User: The target is an FMN flavoprotein from Mycobacteriales, and the binder is a nanobody. What site does it cover?

Target: MTDLKMTAAERTEFLGDNHVAIIAIERTDKPPLAVPIWYRLDEAGDIEIWTELGSLKERCIRASGRFSLAVQQETTPYRYVSVGGPASIRESATSADVLPIVRRYVSDDEMDDYLAENYTDKAVLITMRPEVWNSADYSKE

Starting nanobody: QLQLVESGGGLVQAGGSMRLSCAASRNVEYYGVGWHRQAPGKQRELVAKILGTWTDYADSVKGRFTISRDNTKNTVYLQMNSLKVEDTAVYYCAAEPIPTDKVYWGQGTQVTVSS

Co-folded model of the target and the binder:
Amino acid sequence: MTDLKMTAAERTEFLGDNHVAIIAIERTDKPPLAVPIWYRLDEAGDIEIWTELGSLKERCIRASGRFSLAVQQETTPYRYVSVGGPASIRESATSADVLPIVRRYVSDDEMDDYLAENYTDKAVLITMRPEVWNSADYSKE
Amino acid sequence: QLQLVESGGGLVQAGGSMRLSCAASRNVEYYGVGWHRQAPGKQRELVAKILGTWTDYADSVKGRFTISRDNTKNTVYLQMNSLKVEDTAVYYCAAEPIPTDKVYWGQGTQVTVSS
């Protein structure tokens, strides 16, 4: 009766807001790793994240080859998007490669200090191609 | 580099209260910030953590300890009430950025609870 699903355009708009997401990464014989993550949609509509070579996130994604991302709005009307798909890892990401992700969350006047403290040459850029979607927009009730 | 300085530790009697402060050298809004403690001969354990409005506590301190922050002062607080002798430890502030596994540690402050 009530269809709460988002259209593709609505999902893109929702993900374009500066939400902190939860990344979910499958693991063998353990619960999925589920932790906060910063992301962006790139120009191709893929999900990009930044982490470091050897981090738990990177090792788990490398082993599974995929991840899911969940983003929600907890104020009324409630909304969420879940998206998952195969992921590829690019090592030796530059600070210029990670900047489009970081600027969604860190203010311009703090950016240089944030990158100086947290960016290293171990940076990896991970790109996920969205294939499986779930969504709800309770403003459609 | 981000610097964290703990203060507010000392000697307190069981049942008492104490507030620890973790002063950061710059804005830590973009970090998960937590308190850890290490008693003699024990492993360091997470006590409380704050990220945005989300907080989490070790079971042993729930209902007695409260983590909070004041971003205008770049400071995170741990209010410790109903202190017990087993709360005796060195308490460390830690900050973790979201994208990476890096952890910035303070030097620690001693809390001693006497019976």

Expert: The site spans the target's strands (Pro36 to Trp38, Trp50 to Glu52), helices (including Lys57, Tyr105, Glu110, Tyr114, Glu117 and Asn118) and adjoining loops (including Val20 and Glu74), with Trp38 itself in a loop. Numbering is sequential along each chain, without an antibody scheme. All structures and binding effects here are predictions, not experimental findings.

User: What does Y31R+T100A do?

Expert: The calculation strongly disfavors it. In the starting design, Tyr31 in CDR1 rests against target Tyr114 and hydrogen-bonds to Asn118, while Thr100 in CDR3 lies against target Trp50 and Glu52. The mutant cannot be placed reliably, and neither edit can be blamed alone.

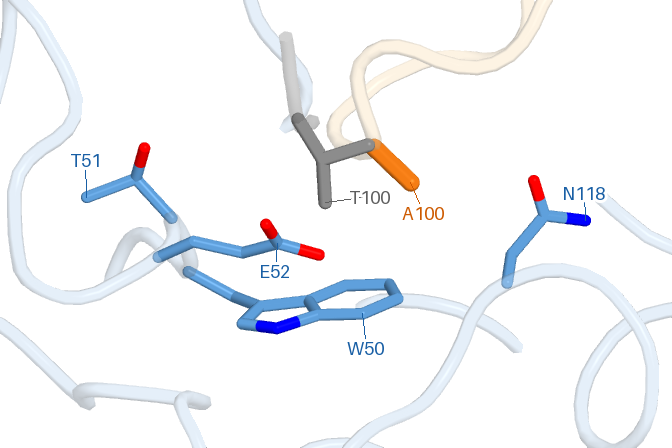
T100A near target Trp50, Thr51, Glu52 and Asn118, with the old side chain gray, the new one orange and target residues blue. Only one of the repeated predictions is pictured each time, with dashes for its possible hydrogen bonds; some don't hold up in repeat predictions, and the text doesn't count them.

User: And Y31V+Y104F?

Expert: It is also strongly disfavored, with no dependable binding geometry. Valine removes the ring at binder position 31, and phenylalanine removes the hydroxyl of CDR3's Tyr104, a residue that hydrogen-bonds to target Asn118 and the Glu117 backbone. Either loss could matter. The starting design remains the incumbent.

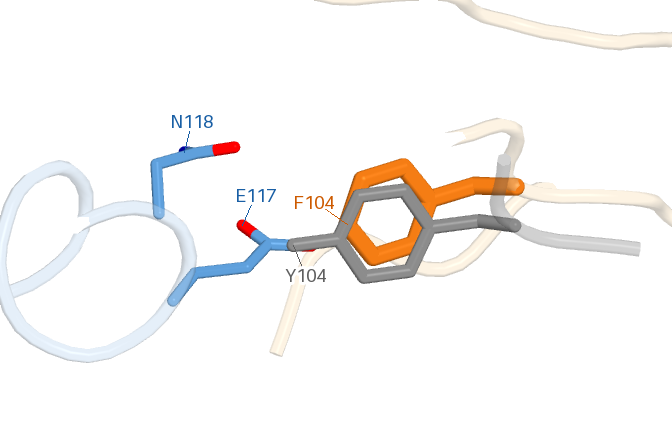
Y104F beside target Glu117 and Asn118.

User: What about G32I?

Expert: This mutant is favored and becomes the incumbent. Gly32 in CDR1 has no lasting target contact, and isoleucine only grazes target Pro36. That explains little, though the branched side chain may steady the loop.

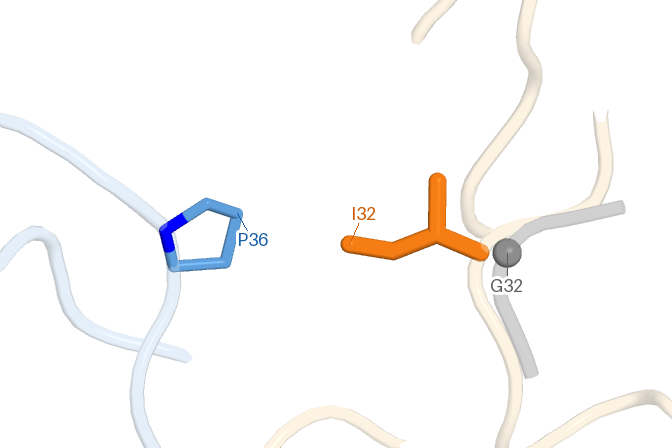
G32I beside target Pro36.

User: How does Y30N+P97N fare?

Expert: The calculation favors it, so both edits carry forward. In CDR3, Pro97 simply leans on target Asn118, whereas Asn97 also meets Tyr114 and hydrogen-bonds to it. In CDR1, Tyr30's broad contact with target Trp38, Tyr105, Val106, Ser107, Glu110 and Tyr114 shrinks to Asn30 touching Tyr105 and bonding to its backbone. Nearby CDR1 residues shed some contacts, while binder Thr100 gains packing against target Trp50. The CDR3 gains may outweigh the CDR1 losses, but the edits are not separated.

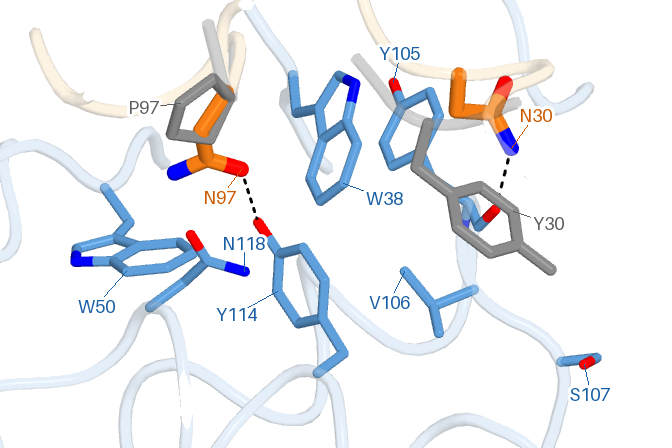
Y30N+P97N among target Trp38, Tyr105, Tyr114 and Asn118.

User: What happens with R26Y+P99L?

Expert: It is strongly disfavored, and no reliable complex emerges. In the incumbent, CDR1's Arg26 forms salt bridges with target Asp113 and Glu117. CDR3's Pro99 sits against target Trp38 and Trp50, its backbone bonded to Thr51. Losing the positive charge, the compact rigid ring, or both could be responsible.

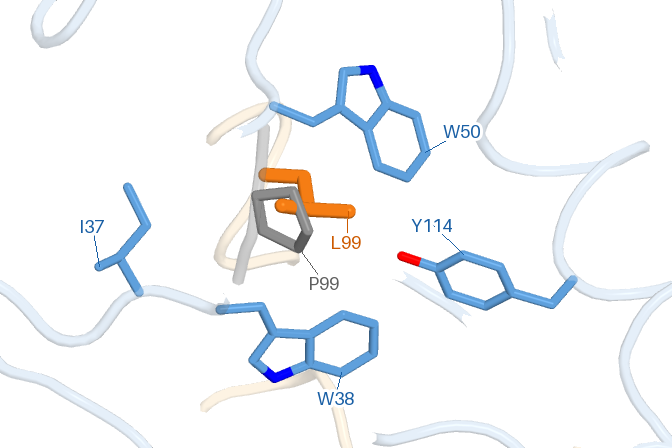
P99L among target Ile37, Trp38, Trp50 and Tyr114.

User: And Y31S+W54S?

Expert: This pair is favored and gives the new incumbent. Binder Ser31 gives up tyrosine's contacts with target Tyr114 and Asn118, while position 54 in CDR2 only brushes target Glu74 before and after. Elsewhere, binder Gln1 gains contact with target Glu117, and binder Arg26 and Asn27 with Glu110, although Tyr104 loses its bond to the target backbone. The edited residues' own contacts do not explain the gain; the nanobody may settle differently.

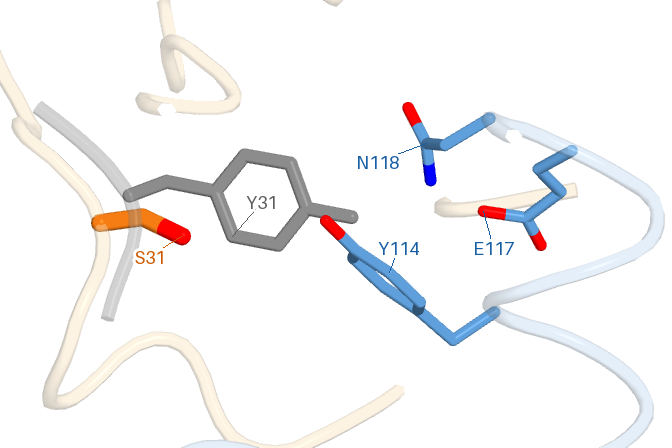
Y31S near target Tyr114, Glu117 and Asn118.

User: What does N97I+I98E give?

Expert: A strongly disfavored mutant, with no trustworthy placement. Isoleucine cannot reproduce binder Asn97's hydrogen bonds to target Tyr114 and Asn118. Its CDR3 neighbor Ile98 lies on target Pro36, Ile37 and Trp38, a nonpolar patch where burying glutamate would probably be costly.

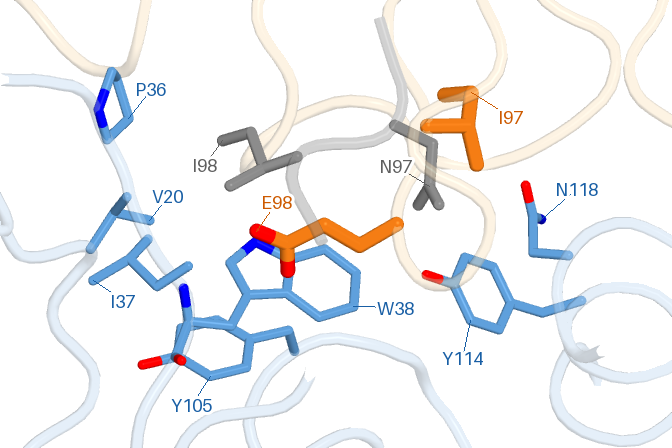
N97I+I98E laid onto the earlier design's pose, near target Pro36, Ile37, Trp38, Tyr114 and Asn118.

User: What about D101S alone?

Expert: The calculation strongly disfavors it. Asp101 in CDR3 forms a salt bridge with target Lys57, which the shorter, neutral serine hardly reaches. With no accompanying edit, this points to the charge pair as an important anchor.

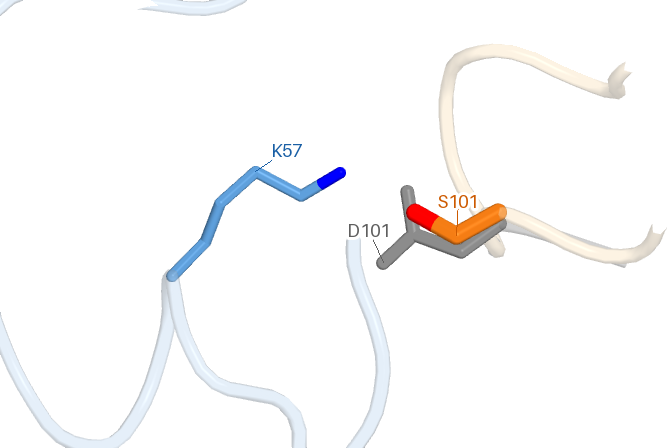
D101S beside target Lys57.

User: And T53N?

Expert: It comes out about level, so the incumbent stays. Thr53 in CDR2 hydrogen-bonds to target Glu74, while asparagine finds no steady partner, and binder Gln1 stops packing against target Glu117. Neither interaction seems to contribute much.

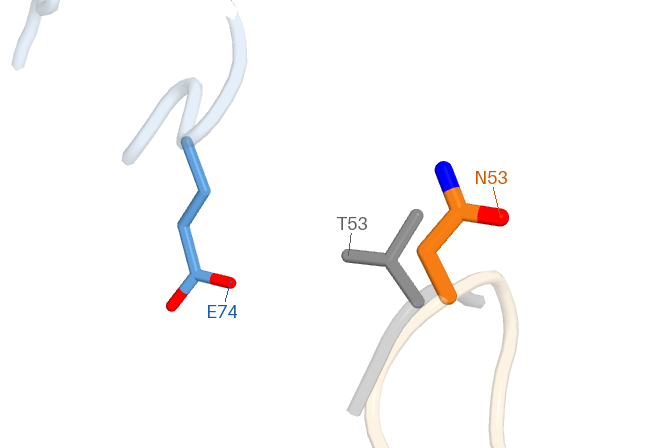
T53N beside target Glu74.

User: How does N27R+L51W compare?

Expert: It is neither favored nor disfavored, and is not kept. Arg27 in CDR1 retains the backbone hydrogen bond to target Glu110, which needs no particular side chain, and adds packing there. In CDR2, Leu51 touches target Val20 and Pro36, but tryptophan touches only Pro36. The extra bulk brings no net benefit.

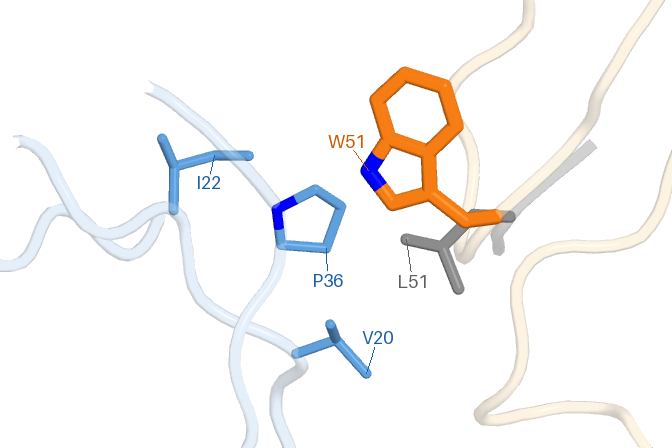
L51W near target Val20, Ile22 and Pro36.

User: And N27R+P99N?

Expert: That combination is strongly disfavored. Binder Arg27 behaves as in the preceding neutral mutant, so suspicion falls on position 99. Yet Asn99 keeps proline's contacts with target Trp38, Trp50 and Thr51, and even adds a bond to the Trp38 backbone. Among other shifts, binder Asn30 loses its hold on target Val20 and Trp38. Proline's rigidity and nonpolar ring may be worth more than an added hydrogen bond.

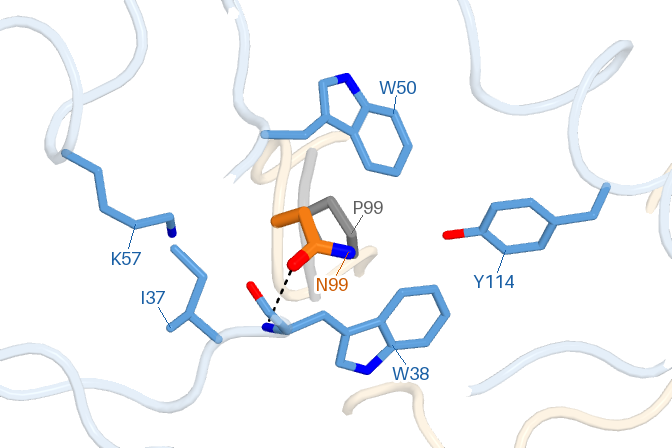
P99N among target Ile37, Trp38, Trp50, Lys57 and Tyr114.

User: What about P99A+Y104F?

Expert: The calculation strongly disfavors this mutant too. Binder Ala99 still meets target Trp50 and Thr51 but no longer reaches Trp38. Binder Phe104 trades the hydrogen bond to target Asn118 for packing against Glu117, and binder Asn30 slips off target Val20. Both edits remove a plausible support, so their shares are unclear.

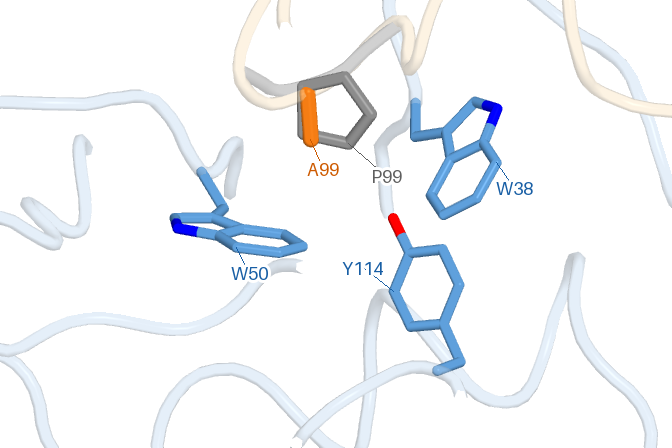
P99A near target Trp38, Trp50 and Tyr114.

User: How does N97S+D101S do?

Expert: It is strongly disfavored. Binder Ser97 preserves the hydrogen bonds to target Tyr114 and Asn118 without asparagine's packing, and Ser101 again loses the salt bridge to target Lys57. D101S is very costly alone, so this says little about serine at 97.

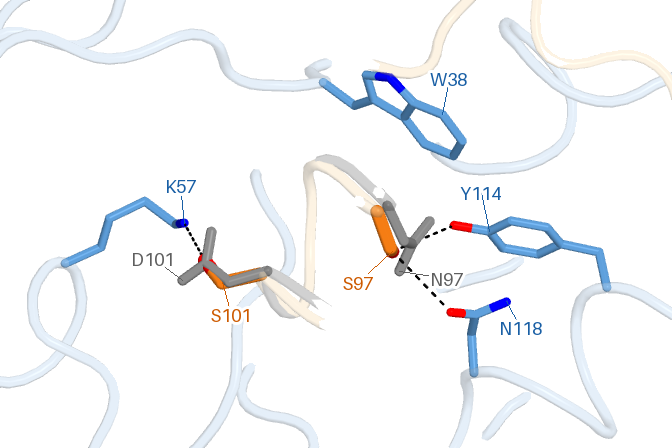
N97S+D101S with target Trp38, Lys57, Tyr114 and Asn118.

User: And N30G+G52L+N97D?

Expert: It is disfavored, though less severely. Binder Gly30 keeps the backbone bond to target Trp38 but loses asparagine's packing against Val20, Trp38 and Tyr105, and its bond to Tyr105. Binder Asp97 loses the hydrogen bond to target Asn118. In CDR2, Leu52 reaches target Val20 where glycine had no steady contact, while Thr53 lets go of target Glu74. The losses presumably outweigh the new packing.

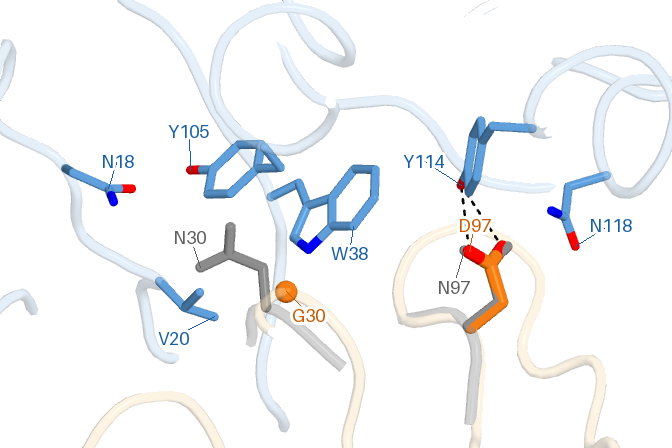
N30G+N97D near target Val20, Trp38, Tyr105, Tyr114 and Asn118.

User: What does N30Y+S31F+G52L do?

Expert: The calculation favors it, and it becomes the incumbent. Binder Tyr30 covers target Val20, Trp38 and Tyr105 as asparagine did, keeping the backbone bond to Trp38 but not the bond to Tyr105. Binder Phe31 lies against target Trp38 and Tyr114, where serine had no stable partner, and Leu52 again meets target Val20. Fuller coverage of this aromatic and nonpolar surface is a likely reason, though no single edit can take the credit.

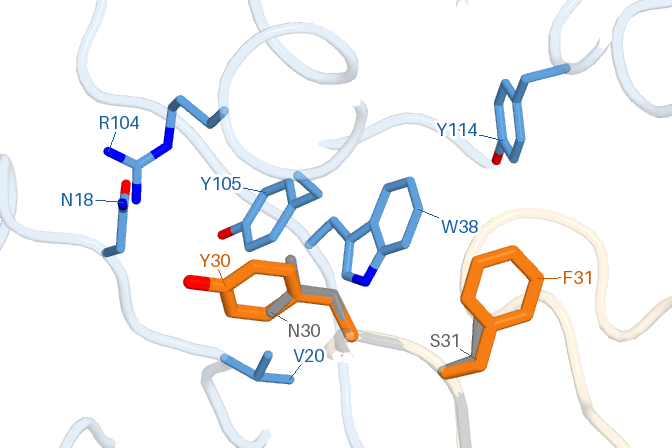
N30Y+S31F among target Val20, Trp38, Tyr105 and Tyr114.

User: Which design is best overall?

Expert: This incumbent, which the calculation strongly favors over the start. It carries Y31F+G32I+G52L+W54S+P97N, with position 30 back at tyrosine.

Its sequence is: QLQLVESGGGLVQAGGSMRLSCAASRNVEYFIVGWHRQAPGKQRELVAKILLTSTDYADSVKGRFTISRDNTKNTVYLQMNSLKVEDTAVYYCAAENIPTDKVYWGQGTQVTVSS

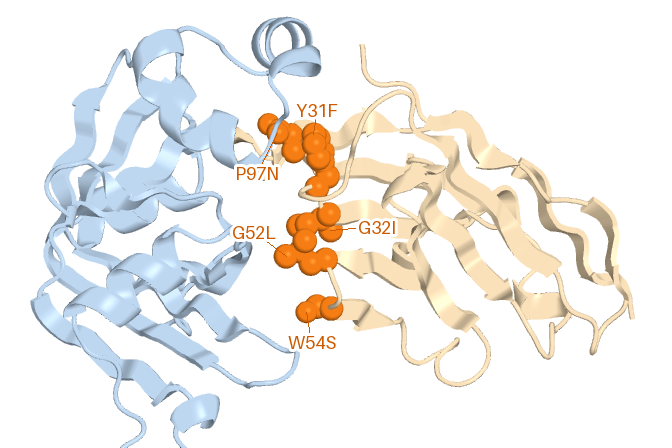
The final complex, with the target pale blue, the binder pale orange and side chains that differ from the start as orange spheres.

User: What does this target want from a binder?

Expert: The predictions favor a CDR3 that combines nonpolar fit with polar anchors. The clearest case is binder Asp101, whose negative charge pairs with target Lys57. Pro99 belongs against target Trp38 and Trp50, since every mutant replacing it is strongly disfavored, albeit always with another edit. The favored loop also puts hydrophobic Ile98 on target Pro36 to Trp38, and offers hydrogen bonds from Asn97 and Tyr104 to the target helix carrying Tyr114, Glu117 and Asn118.

Around that core, the predictions favor isoleucine over glycine at binder position 32. On evidence from combined edits, they also favor aromatic rings at 30 and 31 beside target Trp38, leucine at 52 against target Val20, and positive Arg26 facing target Glu117. Binder positions 27, 51 and 53 appear more tolerant. The changes to avoid are removing the charge at 101, replacing Pro99 and, less certainly, putting a charge at 98 or removing the hydroxyl at 104.